Tuning a minibinder against a DUF1573 domain

How does a small protein hold on to a surface of strands and loops where lysines, arginines and acids lie interspersed with aromatic rings? That is the problem posed by this site on a DUF1573 domain-containing protein from Bacteroidota, for which the starting design is an 86-residue minibinder.

Target: MKHFWLRSFTWPLLLFFAIHTDGALVRWTNGTEHDFGELRLGRTAVHRFVFENTTSEPIVLQTVRTECGCTVADWSEEPIRPQQKSEVVIEFHADQSGYFRKKIKVYFDRQRRAELLWISGTVQ

Starting design: PDVTFYYRNDDDGRYIFIRYRDRRGRIYRFDFDLYIDDDGIEVYYYGAPSRRPSRRLLRYALRLAYYFARYYRRLRRAGYYYYRFQ

Computed backbone of the complex, before any changes:
């Protein structure tokens, strides 16, 4: 088996600090924030965040992380082709009364920073 | 069965995401938070899966996460910076 990391050691250290240009791989076509408004305690609410692959390469949605079990995410495991759309489906369980604002982190391959989505509302 | 894992190291923390596809095509997702320092390694299962794994499968995924964390910690101490798992 050939050692892949040996290629990185053949260059001067100054070249290893290549400029990090973190252009977004996706465009969120219906926004990155959703307000559910007023929800009754015990209700389940659903929202779909839609994105498009704006690059010339297939991308993979690796995972979605949420702040609590009250927020459940689902997504496609298949690579998303250039110009293809896909979605992150968010199911929110209104199990505590009051105002909420929850962060959702979406991790794609080839992009170091997570994409950030937000849901908000008031449970009564 | 096919096993894929991803390592992420960002401003919010260190993570291993494991995807296990069984022979019937069912996919099990495991997200682990990693805490790696000079004193040791802690691995925390972030569990709210849409498909619940067996106890045996969860134990297997946890072992993979620990093996990677030990290997990664060794490479960091030796000064390797451009190691990727895909």
């Amino acid at each position: 088996m050939k050692h892949f990391w040996l290629r990185s050691f053949t260059w001067p250290l100054l070249l290893f600090f290549a400029i990090h240009t973190d252009g977004a791989l996706v465009r969120w076509t219906n926004g990155t924030e959703h307000d559910f408004g007023e929800l009754r305690l015990g209700r389940t609410a659903v929202h779909r965040f839609v994105f498009e692959n704006t690059t010339s390469e297939p991308i993979v949605l690796q995972t979605v992380r949420t702040e609590c079990g009250c927020t459940v995410a689902d997504w496609s495991e298949e690579p998303i082709r250039p110009q293809q759309k896909s979605e992150v489906v968010i199911e929110f369980h209104a199990d505590q009364s009051g105002y909420f604002r929850k962060k959702i982190k979406v991790y794609f391959d080839r992009q170091r920073r997570a994409e950030l989505l937000w849901i908000s509302g008031t449970v009564q | 069965p096919d096993v894929t894992f991803y390592y992420r190291n960002d401003d919010d923390g260190r993570y291993i995401f494991i995807r296990y596809r069984d022979r019937r095509g069912r996919i099990y997702r495991f997200d682990f938070d990693l805490y790696i320092d000079d004193d040791g390694i802690e691995v925390y299962y972030y569990g709210a899966p849409s498909r619940r794994p067996s106890r045996r499968l969860l134990r297997y995924a946890l072992r993979l996460a620990y093996y990677f964390a030990r290997y990664y910690r060794r490479l960091r101490r030796a000064g390797y910076y451009y190691y990727r798992f895909q």

All structures and outcomes here are computed, not measured, with each effect coming from a comparison of predicted interfaces. Every mutant carries substitutions in the binder and is judged against the working design, the best one so far.

1. Q: What does R8K/R29P do to the starting design? A: Predicted affinity decreases, and the mutant has no reliable placement. Binder R8, on the first strand, had hydrogen-bonded to target Q62 and the backbone of F108, Q111 and R112 while lying against Y107. Binder R29, on the third, had paired with target D74 and E77 and rested on W75. Lysine probably cannot reproduce arginine's spread of hydrogen bonds, and proline both removes a charge and suits strands poorly.

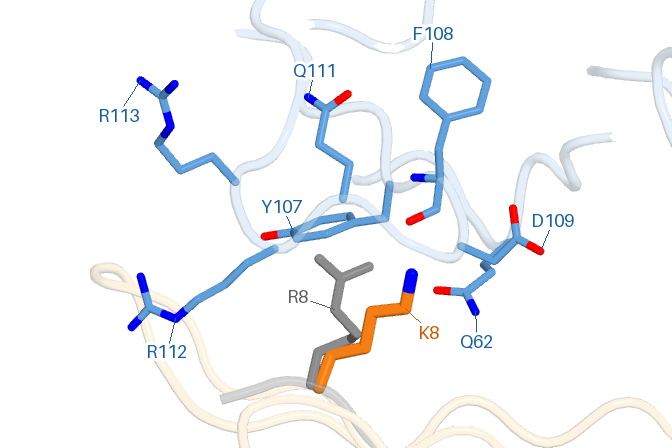
R8K overlaid on the earlier pose near target Q62, Y107 and R112, with the old side chain gray, the new one orange and target residues blue. Dashes in these pictures mark polar contacts in a single prediction; the text follows the consensus of the predictions, so the two can differ.

2. Q: How does R8F/Q86A fare? A: It is predicted to bind worse, with no dependable pose. The binder's terminal Q86 had no stable contact, so suspicion falls on position 8. A phenyl ring might lie against target Y107, but it cannot donate arginine's hydrogen bonds.

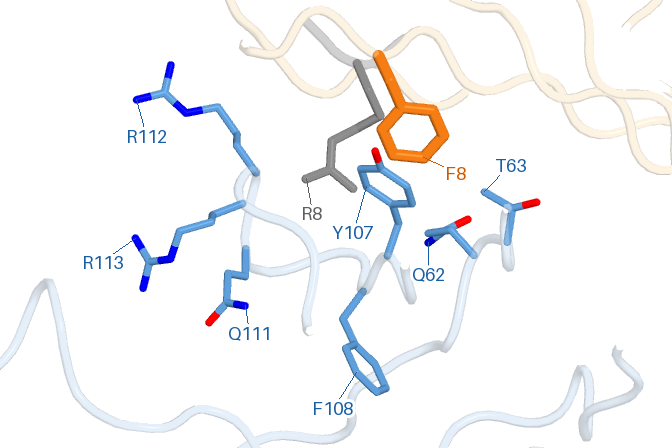
R8F with target Q62, Y107, F108 and R112.

3. Q: What about Y6Q/R8E/D31L? A: The modelled interaction gets much weaker, and the placement is uncertain. The substitutions remove a ring that lay on target Q62, reverse the charge at position 8, and take away an acid that paired with target R65. Any of these could contribute.

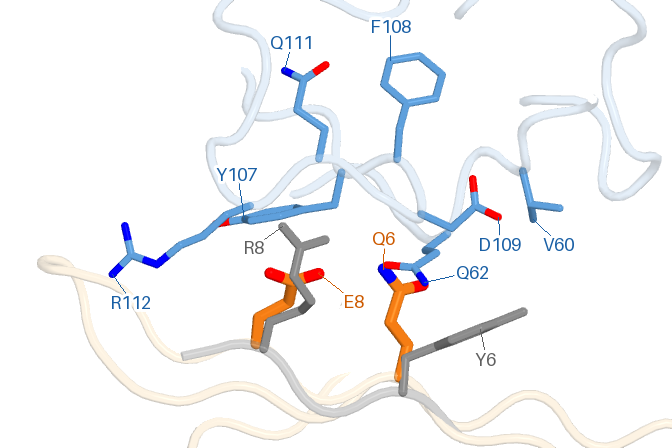
R8E and Y6Q overlaid on the earlier pose near target Q62, Y107 and R112.

4. Q: What follows from P49Y/Y71R? A: Predicted affinity increases, and this becomes the working design. The pose shifts, and binder Y49 grazes target V64, T66 and V72 from a loop where proline made no lasting contact. Position 71, in the helix, stays off the interface. A longer side chain or freer loop backbone may help, but such light contacts do not fully explain the gain.

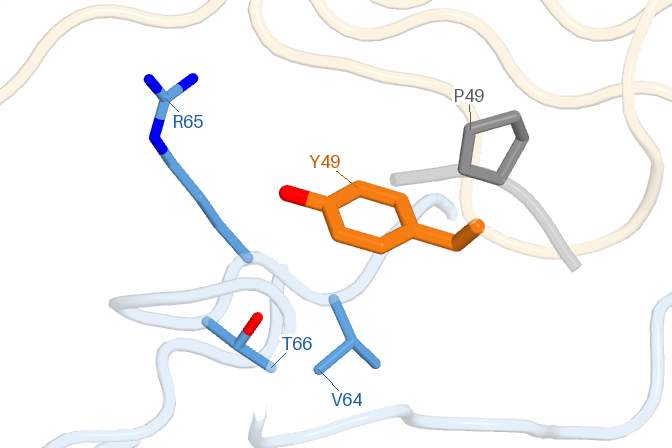
P49Y near target V64, R65 and T66, with the old binder overlaid on the new pose.

5. Q: What is the effect of R29K/Y80E? A: The mutant is predicted to bind worse. Binder K29 still meets target W75 and E77, but lacks arginine's salt bridge to D74 and hydrogen bond to the W75 backbone. Loop residue 80 trades its contacts with target R110 for a hydrogen bond to Q62. Charge alone may be insufficient at 29, though the two effects cannot be separated.

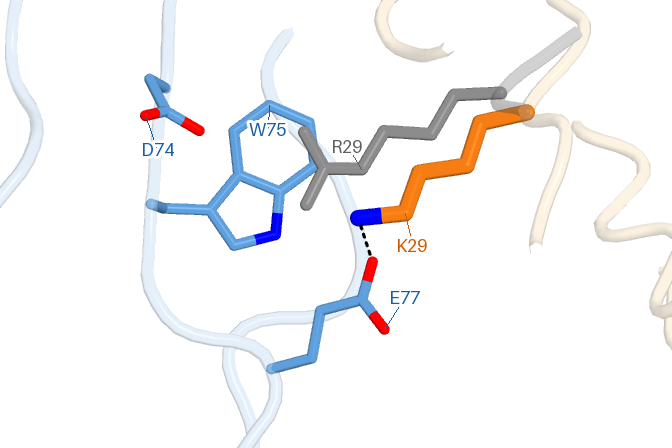
R29K with target D74, W75 and E77.

6. Q: How does Y6F/F17N/R29L compare? A: Predicted affinity decreases sharply, and no convincing pose emerges. Binder F17, on the second strand, had covered target T63 and Y107, a job for which small, polar asparagine seems ill suited. Leucine at 29 cannot pair with the target's acids, and position 6, beside target Q62, loses its hydroxyl.

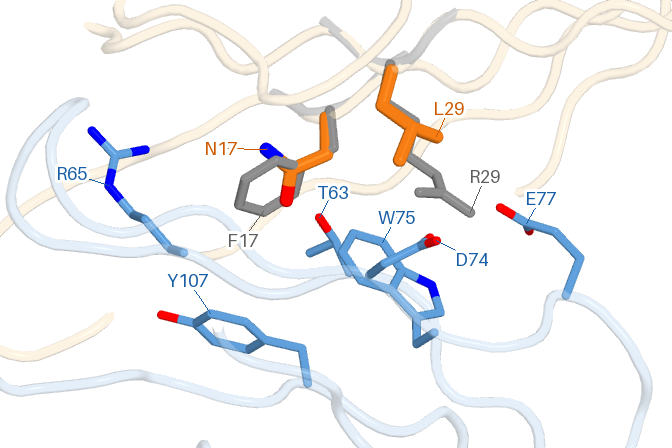
R29L and F17N overlaid on the earlier pose near target T63, W75, E77 and Y107.

7. Q: What happens with Y6E/D33E? A: The modelled interaction gets far weaker, with the binder's position left in doubt. Glutamate replaces the ring against target Q62, while the third-strand acid that paired with target R65 grows by one carbon. Lost packing or a misplaced carboxylate could be responsible.

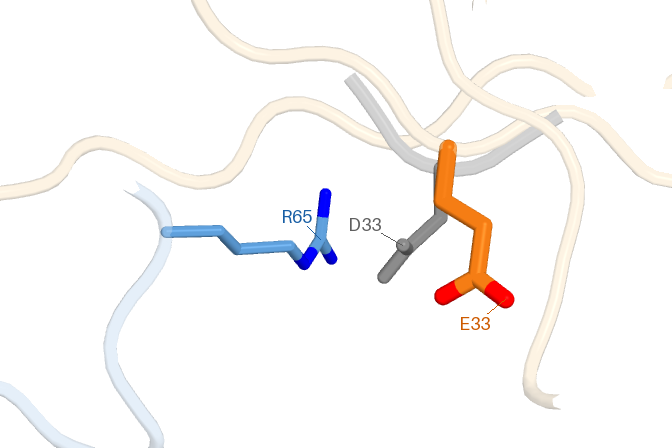
D33E overlaid on the earlier pose beside target R65.

8. Q: What comes of D12E/Y46H? A: Predicted affinity increases greatly, and both loop substitutions are carried forward. Binder E12 keeps the salt bridges to target K103 and K105. Binder H46 still lies on target R65 and bonds to the T66 backbone, but packs against E67 instead of bonding to its backbone. The pose shifts, and binder D10 loses its hydrogen bond to target Y107. A longer acid and smaller ring may seat the binder better, although the contacts do not account for so large a gain.

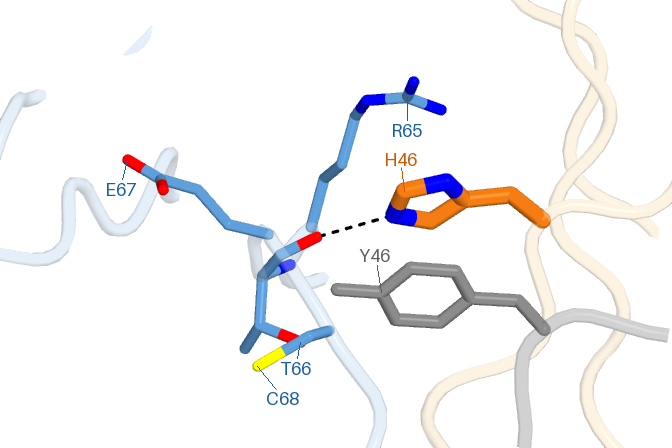
Y46H with target R65, T66, E67 and C68.

9. Q: What does R29Y/A48D change? A: The modelled interaction gets weaker. Binder Y29 rests on target W75 and E77, but offers E77 a neutral hydrogen bond in place of a salt bridge, and binder R19 stops packing on E77. Loop residue D48, like the alanine before it, only brushes the target around T66 and G69. The lost ion pair is a plausible cause.

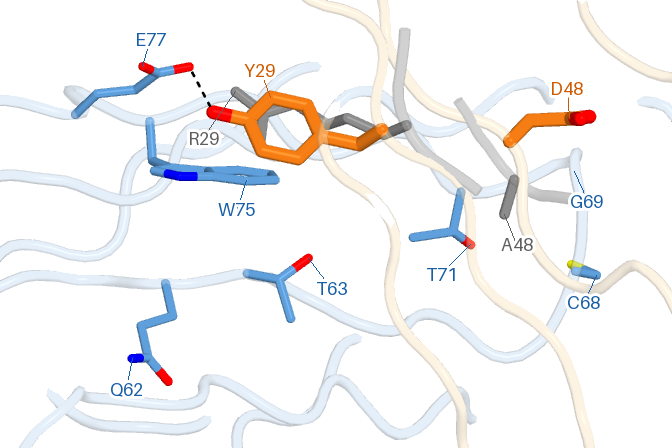
R29Y and A48D with target G69, T71, W75 and E77.

10. Q: How does the design respond to Y60F/R63E/R71E? A: Predicted affinity is essentially unchanged, and the working design stays. None of these helix positions holds a contact with the target, which probably explains why two charge reversals are tolerated.

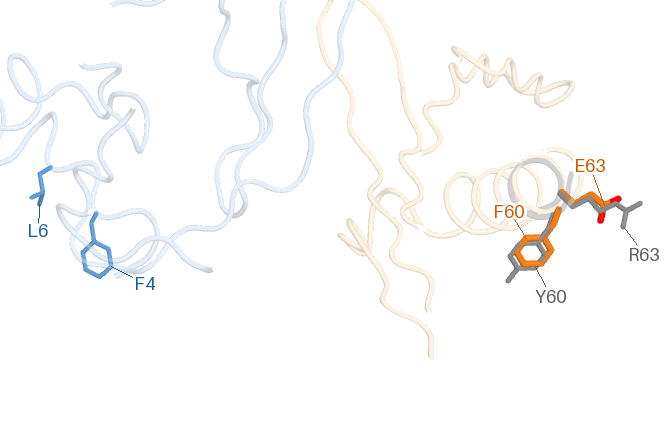
Y60F and R63E with target F4 and L6.

11. Q: What results from E12D/H46Y/Y49T? A: This mutant is predicted to bind worse. Binder Y49, which in the working design hydrogen-bonds to the target V64 backbone, becomes a threonine that only skims V72, A73 and W75. Binder D12 keeps both lysine partners, Y46 regains its bond to the target E67 backbone, and D10 bonds to target Y107 again as the pose shifts. Recovering contacts need not improve the predicted fit.

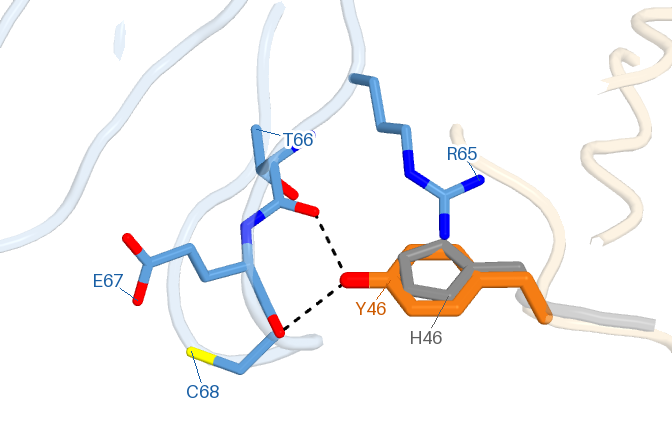
H46Y near target R65, T66 and E67, with the old binder overlaid on the new pose.

12. Q: Where does R56D/Y81L leave the design? A: The modelled interaction stays about level, so neither substitution is kept. Position 56 in the helix and 81 on the fifth strand have no persistent target contacts. The pose moves and binder R8 loses its bond to the target Q111 backbone, apparently at little cost.

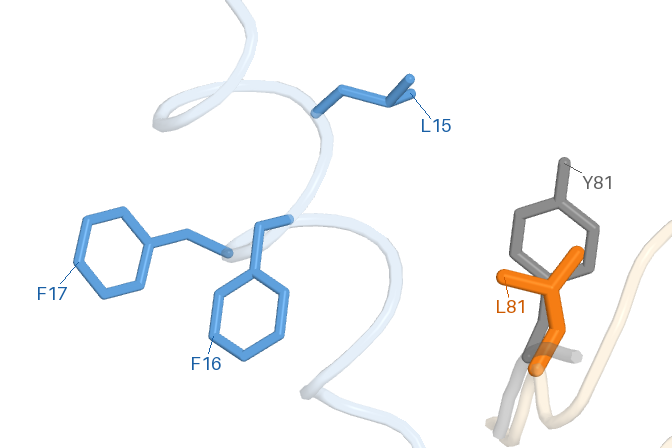
Y81L with target L15, F16 and F17.

13. Q: What does H46Y/S50Y/F85Y do? A: Predicted affinity decreases steeply. Binder Y46 keeps the contacts with target R65 and T66 but not histidine's packing on E67. Loop residue Y50 lies on target V72 and D74, where serine had hardly reached V72, and 85 stays clear. Binder D10 regains its bond to target Y107. The pose shifts, perhaps because two bulkier loop residues prop the binder in a poorer position.

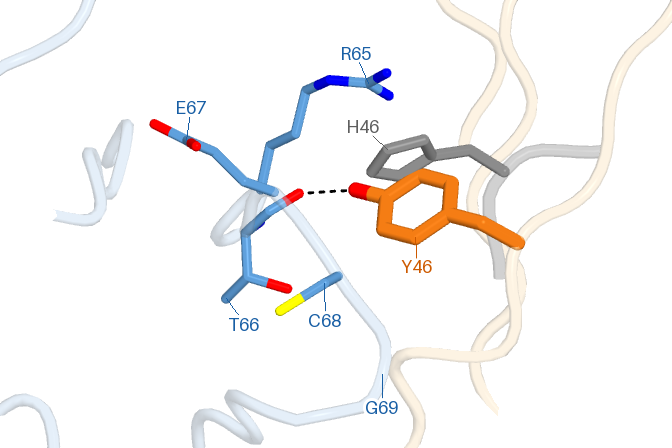
H46Y with target R65, T66, E67 and G69.

14. Q: And H46Y/Y49D/Y81L? A: It is predicted to bind worse. Binder D49 loses tyrosine's bond to the target V64 backbone and finds no replacement, while 81 remains out of contact. In the shifted pose, Y46 touches target R65, T66 and E67, and D10 again bonds to target Y107. Every return to Y46 has accompanied a loss, which suggests histidine fits better, though it is never changed alone.

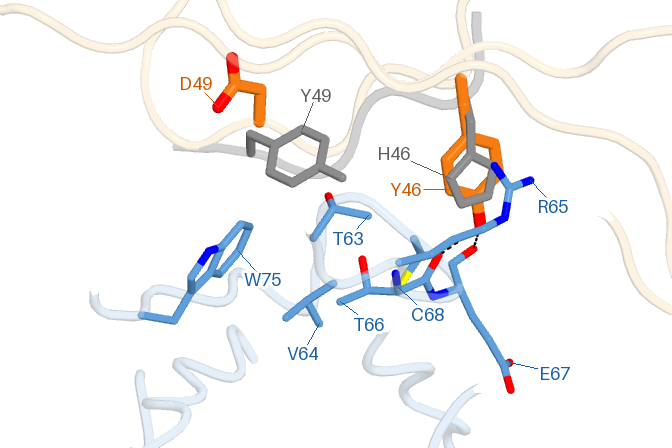
H46Y and Y49D with target V64, R65, E67 and W75.

15. Q: What is the outcome of Y67R/G79D/Y80E? A: The modelled interaction gets stronger, making this the working design. Helix position 67 is off the interface, and loop positions 79 and 80 give up their contacts with target R112. As the pose shifts, binder Y49 settles on target W75, and binder R8 packs against R112 despite their like charges, losing its bond to the Q111 backbone. The benefit seems indirect, perhaps from this reseating.

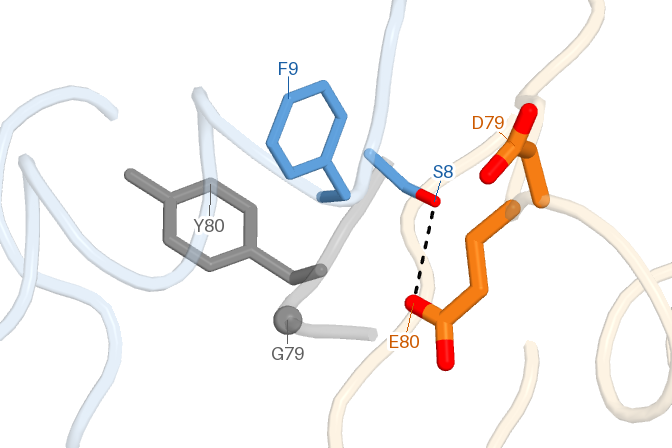
Y80E and G79D with target S8 and F9, the old binder overlaid on the new pose.

16. Q: How does L34Y/S50Y/R76W perform? A: Predicted affinity decreases. Binder Y50 again covers target V72 and D74, while strand position 34 and helix position 76 make no regular contact. Binder D79 gains a salt bridge to target R112, and Y81 reaches Q111 and R112, but the packing of Y49 on W75 and R8 on R112 disappears. A ring at 50 may crowd its neighbour out of a more useful contact.

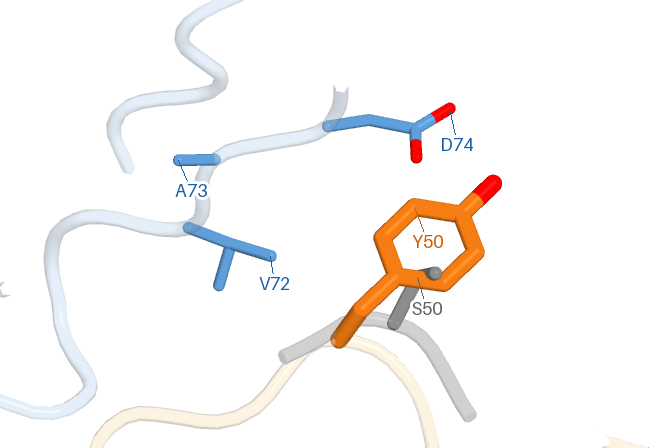
S50Y with target V72, A73 and D74.

17. Q: What happens with H46R/Y81R? A: The modelled interaction gets weaker. Binder R46 keeps histidine's contacts and adds a bond to the target E67 backbone, but puts a positive charge next to target R65. Since 81 stays off the interface, repulsion at 46 is the likelier explanation.

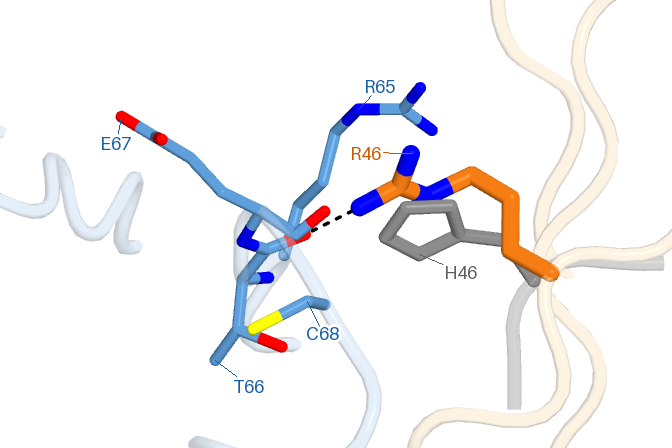
H46R with target R65, T66, E67 and C68.

18. Q: What about V43I/Y72F? A: Predicted affinity holds steady, and the working design is retained. These conservative substitutions, on the fourth strand and the helix, make no sustained contact with the target.

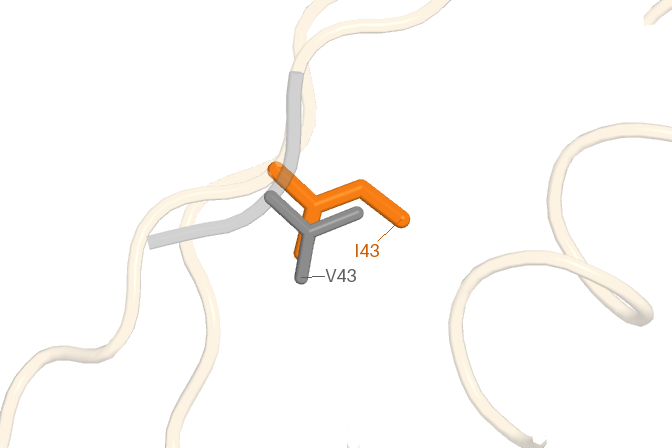
V43I, with no target residue near enough to draw.

The best design overall is mutant 15, which carries D12E/Y46H/P49Y/Y67R/Y71R/G79D/Y80E. It is predicted to bind far better than the starting design, with a confidently modelled interface.

Final design: PDVTFYYRNDDEGRYIFIRYRDRRGRIYRFDFDLYIDDDGIEVYYHGAYSRRPSRRLLRYALRLAYRFARRYRRLRRADEYYYRFQ

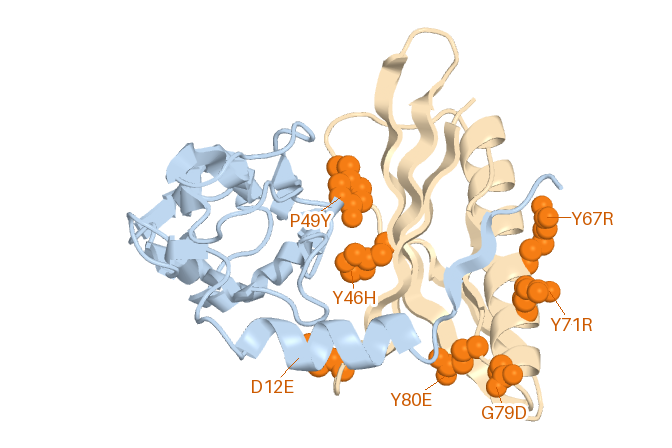
The final complex, with the target pale blue, the binder pale orange and side chains that differ from the start as orange spheres.

What does this target want from a binder? The predictions favor a sheet that answers each charged patch in turn: binder D10 and E12 for the target's K103/K105 pair, D31 and D33 for R65, and R19 and R29 for E77. They favor arginine at 8, bonding to target Q62 and the F108 and R112 backbone, and aromatics at 6, 15 and 17 over target Q62, R65, T63 and Y107. In the loop, they favor histidine at 46 against target R65 and E67, and tyrosine at 49 reaching V64 and W75.

The predictions argue against replacing R8 or R29, even with lysine, against tyrosine or arginine at 46, and against short side chains at 49 or a bulky one at 50. The helix appears comparatively tolerant. Because the substitutions all came in groups, each preference for a single position remains an inference.